# Nanobody substitutions against the helix and loop surface of HigA

The nanobody reviewed here covers a mixed surface on killer suppression protein HigA from Burkholderiales. Helices, loops and a short stretch of strand meet there, placing acidic side chains and exposed backbone beside hydrophobic patches. All structures and binding effects described below are computed predictions, not measurements.

Target sequence: MGLEVAFRSKELRSTCESPAKAKRELGEGAAAALRRYLADLEAAETVAELVEMGLDFENCGSKVGLIRFGLSEGRHLYCEVNHQHVPMSGEAVDWSKVSRLKVIHIGGDL

Starting nanobody, 118 residues: EVQLVESGGGLVQPGGSLTLSCAASGFTVSTSNMAWYRQAPGKKRELVAAIFGPRHTIYMDSVKGRFTISRDNAKNSVYLQMNSLRAEDTAVYYCARLRGYDGREASWGQGTLVTVSS

Predicted structure:
Amino acid sequence: MGLEVAFRSKELRSTCESPAKAKRELGEGAAAALRRYLADLEAAETVAELVEMGLDFENCGSKVGLIRFGLSEGRHLYCEVNHQHVPMSGEAVDWSKVSRLKVIHIGGDL
Amino acid sequence: EVQLVESGGGLVQPGGSLTLSCAASGFTVSTSNMAWYRQAPGKKRELVAAIFGPRHTIYMDSVKGRFTISRDNAKNSVYLQMNSLRAEDTAVYYCARLRGYDGREASWGQGTLVTVSS
């Protein structure tokens, strides 16, 4: 039981699910970071639990519910909230109710 | 080198208020995500509040409405305003910089003790 992680494309899923492919595409350091983030996503039930575990992420101001995790040298794992309606507490995302994410990009700035 | 120094803890009566401060050096608070954790004797360390960017915050349910996390970018500092304090808020409070796997390590202060007692 953990965060449900979906993928925008088969290519993104393949990179996330294949350590060898991730290493070829991202290099060893970024691939190791990716594995650690994915493990934390699988262990936590909500995004708020990631913060309880001490894990950082960045809010991307361009879209509500778009976040990213640093991999190396300007590269990131980008995820968006994957709920029909983004859970909100007032004007802010309610991260304690976010249990579904979608990987939309791995790489440089969007 | 990263350093975090908490201050402002002390003895306070139930219903009272305290402001905790966290002075940061070795990194810029305005570009970092920051949190307060606490640990009571015999209990696990738990998240109290976190601040992400200018407006995003997370609070544990038991402190919502009573505690406010904030930062002052000019002073490179983070604060925890604690109101309506209760005995169960007694703990050592720690300021922390959250970790990433891109080479950013978690950083913790030494802690500041808050005791809520008659």

Residues are numbered sequentially along each chain, not by an antibody scheme. At the start, the binder's CDR3 loop lies against the target helix carrying Y37 and D40 and the target loop from G54 to D56. CDR1 also meets target D56, while CDR2 sits near target V51, F57, N59 and W95. Each round makes one substitution in the working design, the best variant so far, and is compared with it.

## Round 1: Y101L

Y101L, in CDR3, makes the modelled interaction far weaker. Binder Y101 rests against target A33, R36, Y37, D40 and L55, and hydrogen-bonds to D40 and, through its backbone, to Y37. The leucine variant cannot be placed reliably on the target. A shorter side chain with no ring or hydroxyl probably serves this partly polar site poorly, and tyrosine stays.

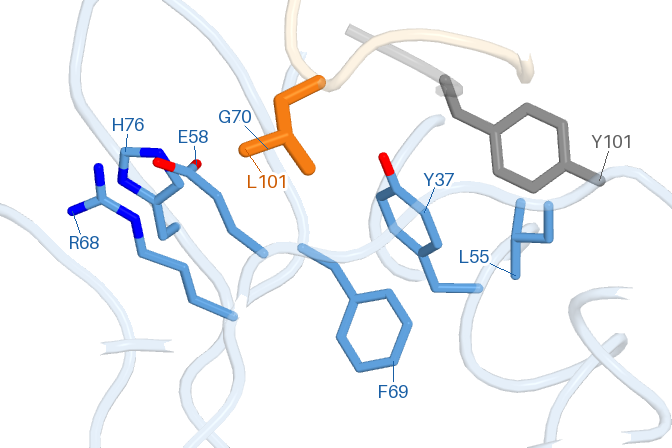
Y101L near target Y37, L55, E58 and R68, with the old side chain in gray, the new one in orange and target residues in blue. Each close-up shows one of several predicted models, with close polar atoms joined by dashes; the text goes by what most predictions agree on, which may be fewer bonds.

## Round 2: S32G

With S32G in CDR1, the modelled interaction is about as strong as before. Neither serine nor glycine holds a steady contact with the target. Elsewhere, target W95 trades binder I58 for F52 and H56, binder L98 gains target L55, and binder L47 loses target V51. These shifts appear to cancel, and the substitution is not carried forward.

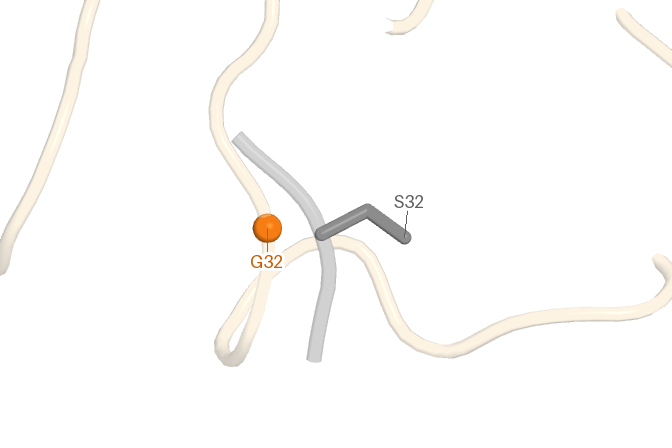
S32G on the binder, with no target residue close enough to draw.

## Round 3: R99N

The modelled interaction gets much weaker with R99N in CDR3. The arginine forms a salt bridge with target D40 and a hydrogen bond to the backbone of target M53, while its own backbone pairs with target G54 and D56. Asparagine leaves the binding arrangement uncertain, likely because it has neither the charge nor the reach to link the target's helix and loop. R99 is kept.

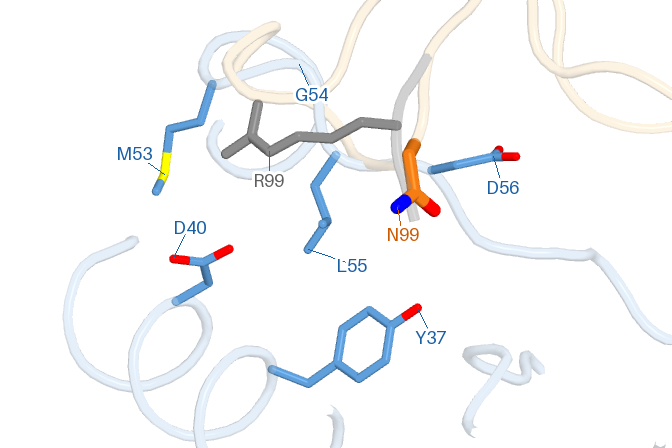
R99N beside target Y37, D40 and M53 through D56.

## Round 4: N33R

N33R, in CDR1, also weakens the modelled interaction greatly. Binder N33 lies against target D56, hydrogen-bonding to it and to the backbone of target F57. Although arginine could in principle pair with an aspartate, no dependable complex emerges. The site seems to suit a compact polar group better than a long charged one, so N33 remains.

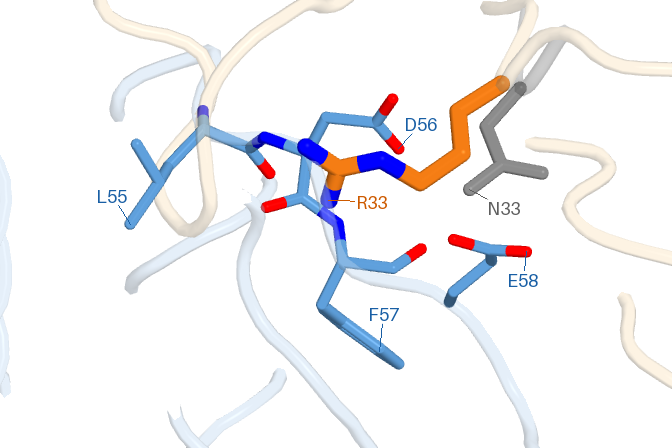
N33R with target L55, D56, F57 and E58.

## Round 5: D102S

After D102S in CDR3, the modelled interaction is far weaker. The aspartate sits against G70 and L71 on the target strand, and the serine variant has no well-defined placement. Lost reach or lost charge could be responsible, but this substitution changes both. The working design is unchanged.

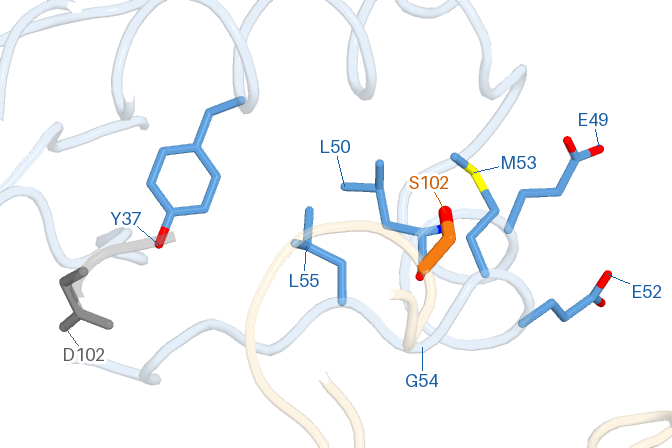
D102S shown with target Y37, E49, E52, M53 and L55.

## Round 6: D102N

D102N gives a much weaker modelled interaction as well. Asparagine is close in size to the aspartate that touches target G70 and L71, yet the variant cannot be positioned with confidence. This suggests a role for the negative charge. Binder D102 shows no salt bridge to the target, however, so its contacts do not explain the result. Aspartate stays.

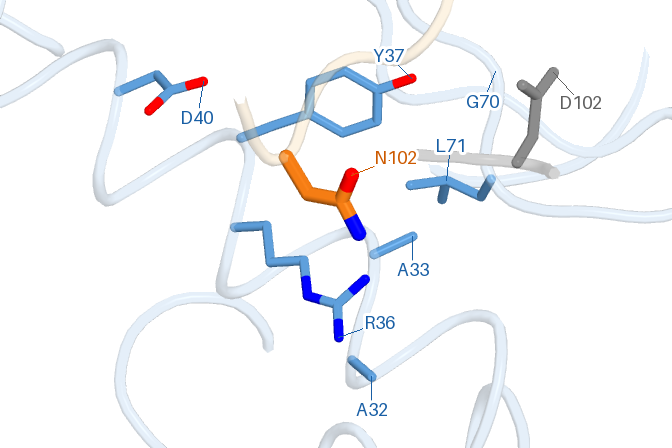
D102N near target R36, Y37, D40, G70 and L71.

## Round 7: P54D

P54D, in CDR2, makes the modelled interaction stronger. Proline has no steady partner on the target, whereas aspartate lies against target N59 and hydrogen-bonds to target W95. In CDR3, binder L98 gains contact with target L55, and binder R99 adds a hydrogen bond to the backbone of target G54.

The carboxylate supplies an acceptor that proline's side chain lacks, and removing the proline ring may also let the loop adjust. P54D enters the working design.

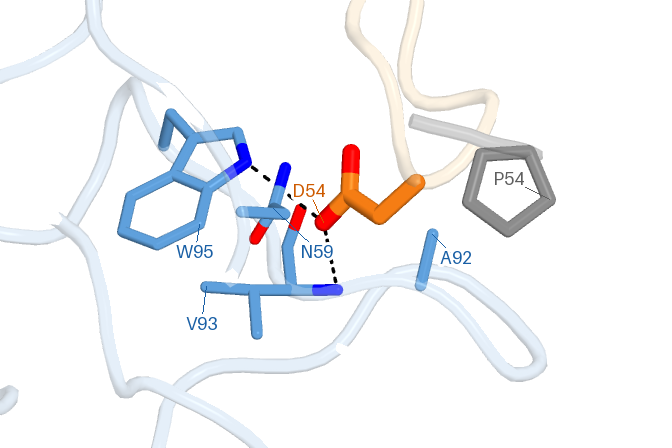
P54D among target N59, A92, V93 and W95.

## Round 8: H56F

The modelled interaction gets far stronger with H56F in CDR2. In the working design, histidine touches target D94 and W95. Phenylalanine keeps these contacts and extends to target S89 and S96, so its larger, less polar ring seems to fit the surface around the tryptophan better.

Binder D54 also gains target A92, and binder I58 gains target E52. Binder N33 picks up target V51 while losing its hydrogen bond to the backbone of target F57. The working design becomes P54D/H56F.

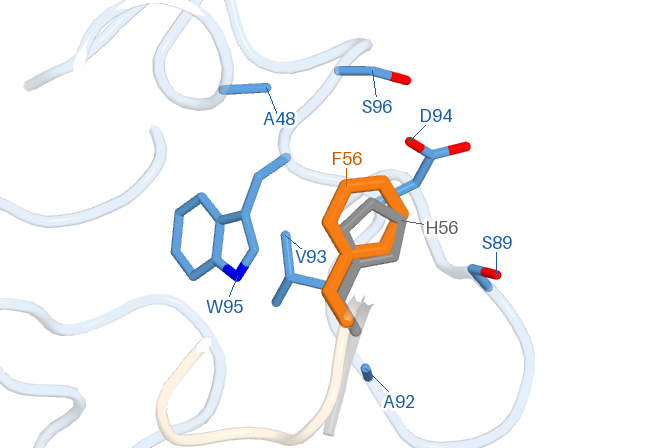
H56F with target S89, D94, W95 and S96.

## Round 9: F56I

F56I leaves the modelled interaction far weaker. Isoleucine touches target N59 and W95 but gives up S89, D94 and S96. Other contacts rearrange: binder F52 loses target A48, and binder N33 loses target V51, which framework residues Y37 and L47 now reach. A branched aliphatic group apparently cannot cover this patch as a flat ring does, despite being hydrophobic. F56 is retained.

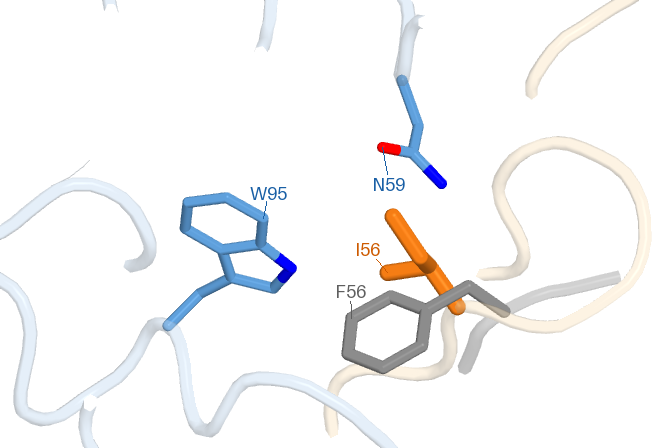
F56I next to target N59 and W95.

## Round 10: Y101F

With Y101F in CDR3, the modelled interaction weakens sharply. Phenylalanine keeps the ring that lies along the target helix, but the variant has no trustworthy binding geometry. Only the hydroxyl is removed, which points to the hydrogen bond with target D40 as an important part of tyrosine's role. The working design keeps Y101.

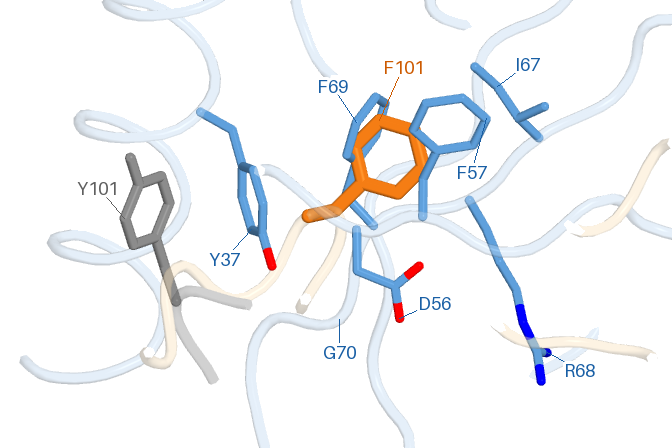
Y101F shown with target Y37, D56, F57 and R68.

## Round 11: D54Q

D54Q, in CDR2, makes the modelled interaction weaker. By now binder D54 nestles against target N59, A92 and W95, with hydrogen bonds to W95 and the backbone of V93. Glutamine holds none of these steadily, and neighbouring binder F52 and F56 lose target A48 and S89, respectively. A longer, neutral side chain probably fits this niche less well, and D54 stays.

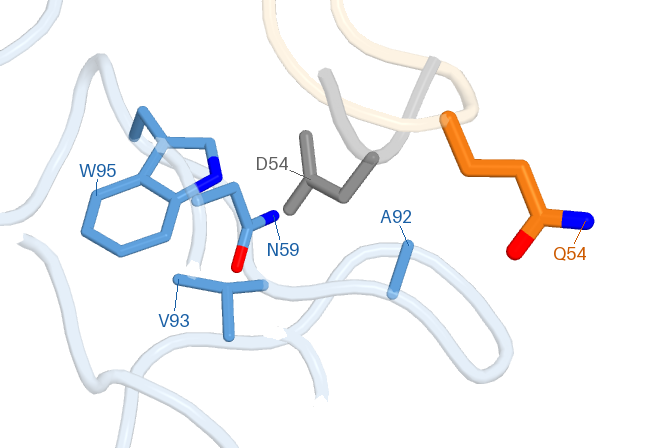
D54Q near target N59, A92, V93 and W95.

## Round 12: D102I

A far weaker modelled interaction follows D102I in CDR3. If the aspartate merely filled space against target G70 and L71, a hydrophobic residue might serve, but isoleucine yields no reliable complex. Like serine and asparagine, it lacks the carboxylate, which may support the loop's shape or the local electrostatics. The substitution is set aside.

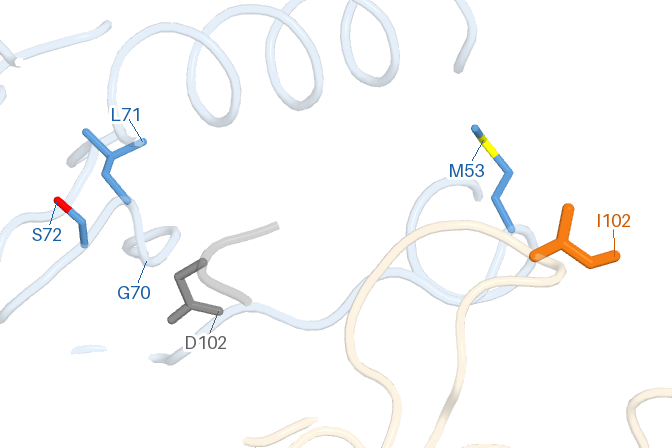
D102I beside target M53, G70, L71 and S72.

## Round 13: S32G

S32G, now made on P54D/H56F, strengthens the modelled interaction. In this background the CDR1 serine hydrogen-bonds to target D56, while glycine only grazes target D56 and F57. Binder I58 also loses target E52, so the contacts do not account for the gain.

Glycine may give the backbone useful freedom next to binder N33. Since the same substitution makes no clear difference in round 2, its value appears to depend on the CDR2 residues. The working design becomes S32G/P54D/H56F.

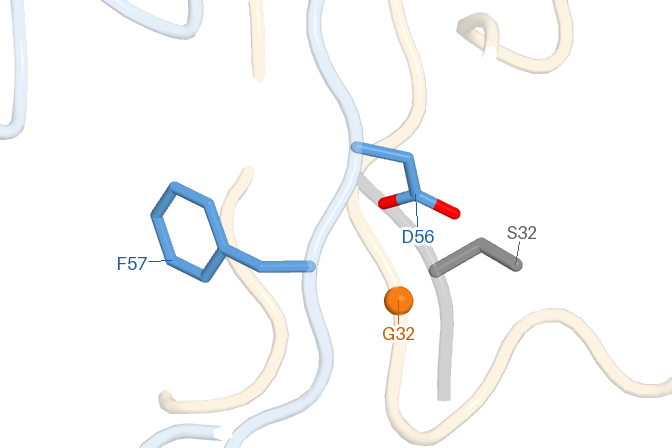
S32G with target D56 and F57.

## Round 14: F56A

The modelled interaction gets weaker with F56A in CDR2. Phenylalanine spans target S89, D94, W95 and S96, whereas alanine just brushes target A92, V93 and W95. Binder F52 loses target A48, and binder D54 loses target A92. As with isoleucine, the effect spreads beyond the substituted position, suggesting that the ring helps seat the rest of CDR2. F56 remains.

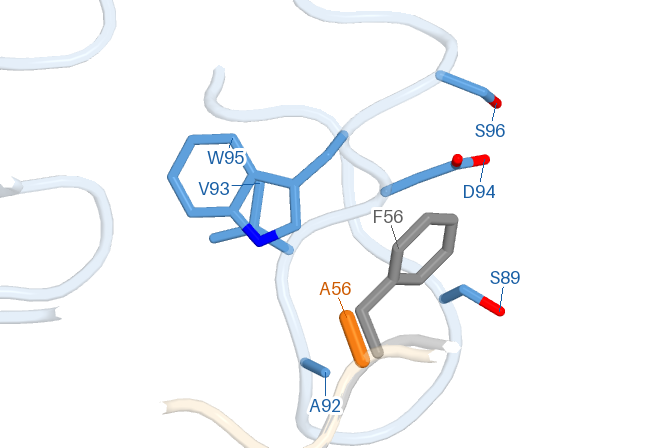
F56A among target S89 and A92 through S96.

## Round 15: Y101L

On the current working design, Y101L again makes the modelled interaction much weaker. Without the tyrosine that lies along the target helix and bonds to target D40, the binder's position becomes uncertain. The CDR1 and CDR2 substitutions evidently do not compensate for this loss in CDR3, so Y101 is kept.

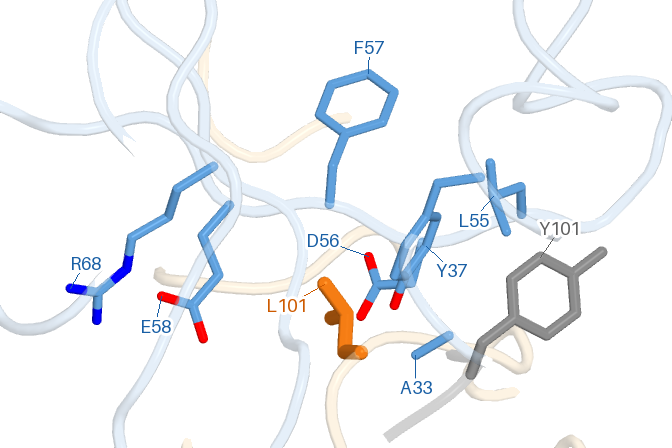
Y101L near target A33, Y37, L55 and D56.

## Round 16: D54S

D54S, in CDR2, weakens the modelled interaction by a large margin. Serine keeps none of the aspartate's steady contacts with target N59, A92, V93 and W95. Binder F52 and F56 again lose target A48 and S89, and binder N33 loses its backbone hydrogen bond to target D56. Being small and polar seems insufficient here, and the aspartate stays.

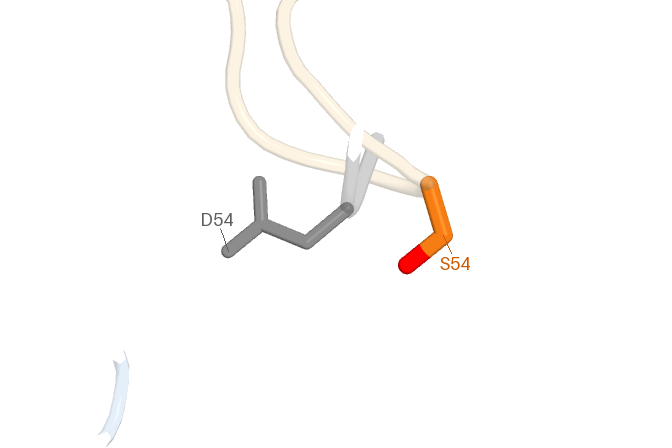
D54S on the binder, with no target residue near enough to show.

## Round 17: D54R

With D54R, the modelled interaction is far weaker. Arginine reverses the charge and adds bulk where aspartate fits between target N59 and W95, and the prediction settles on no dependable arrangement. Taken with glutamine and serine, this suggests that the niche favors a short side chain bearing a carboxylate. The working design is unchanged.

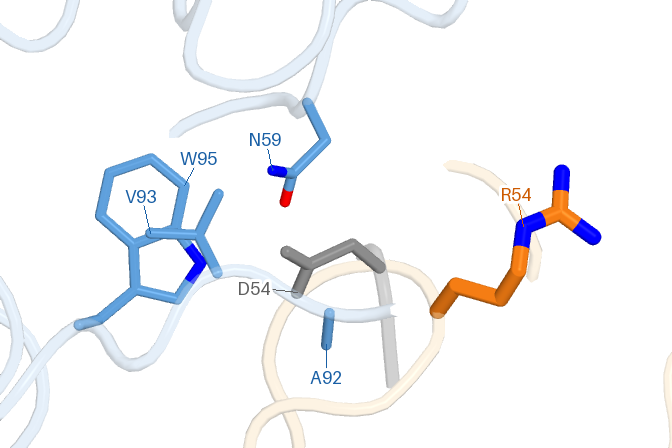
D54R shown with target N59, A92, V93 and W95.

## Round 18: F52I

F52I, in CDR2, makes the modelled interaction much weaker. Isoleucine touches the same target residues as phenylalanine: A48, V51, F57 and W95. The visible cost falls on binder D54, which no longer rests against target N59 and A92 or bonds to the backbone of target V93.

New contacts from binder N33 to target L55 and binder I58 to target E52 do not make up for this. The ring may set the spacing that lets D54 reach its partners, and F52 is retained.

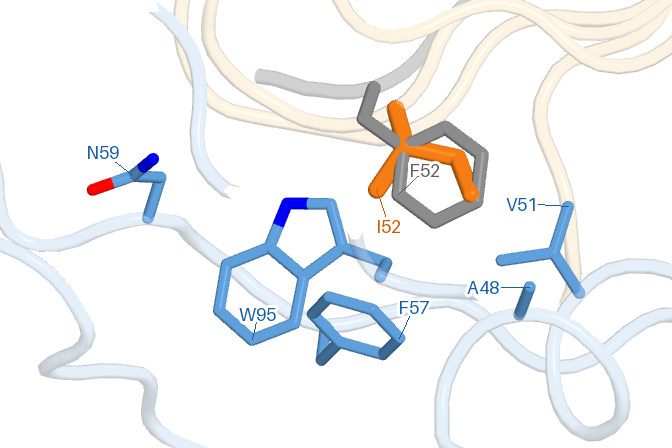
F52I among target A48, V51, F57, N59 and W95.

## Round 19: Y101F

Y101F, this time with G32 present, again leaves the modelled interaction far weaker. Tyrosine both lies against the target helix and hydrogen-bonds to target D40, while the phenylalanine variant cannot be placed reliably. Leucine and phenylalanine each fare poorly in two backgrounds, consistent with a need for the hydroxyl that both lack. Y101 stays.

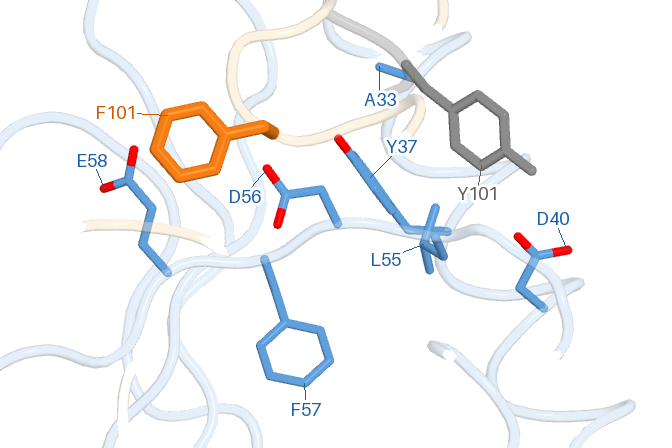
Y101F beside target A33, Y37, D40 and L55.

## The S32G/P54D/H56F design

The best variant in the series is S32G/P54D/H56F, whose modelled interaction is far stronger than that of the starting nanobody. Its interface is predicted with confidence.

Final sequence: EVQLVESGGGLVQPGGSLTLSCAASGFTVSTGNMAWYRQAPGKKRELVAAIFGDRFTIYMDSVKGRFTISRDNAKNSVYLQMNSLRAEDTAVYYCARLRGYDGREASWGQGTLVTVSS

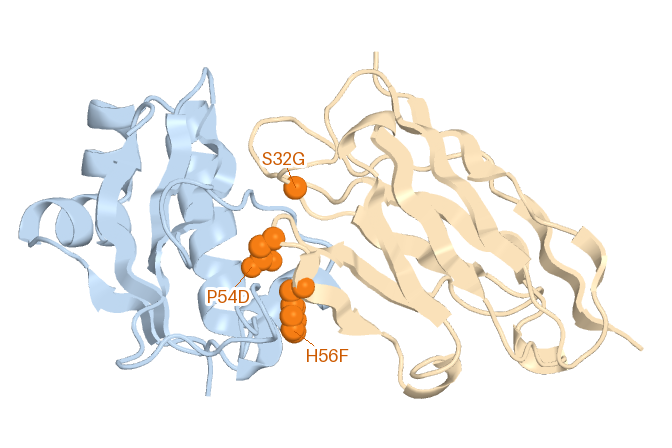
The whole final complex, with the target in pale blue, the binder in pale orange and the S32G/P54D/H56F positions as orange spheres.

## What HigA wants from a binder

In CDR3, the predictions favor arginine at 99 and tyrosine at 101, both engaging target D40, along with aspartate at 102 against the target strand, although the reason for that aspartate is unresolved. In CDR1 they favor a compact asparagine at 33 beside target D56, and glycine at 32 once D54 and F56 are present in the binder. Binder L98 and R104 also contact target D56, but no substitution tests them.

In CDR2, the predictions favor an aspartate between two aromatic rings, all gathered around target W95. Binder F52 covers the patch at target A48, V51 and F57, binder D54 supplies hydrogen bonds, and binder F56 extends across target S89 and D94 through S96. These positions appear to support one another, since replacing one often costs a neighbour its contacts.

The predictions argue against aliphatic replacements for the rings at binder 52, 56 and 101, against arginine at 33 or 54, and against removing the charge at 54, 99 or 102. Even close chemical relatives deserve caution, as Y101F and D102N each make the modelled interaction far weaker.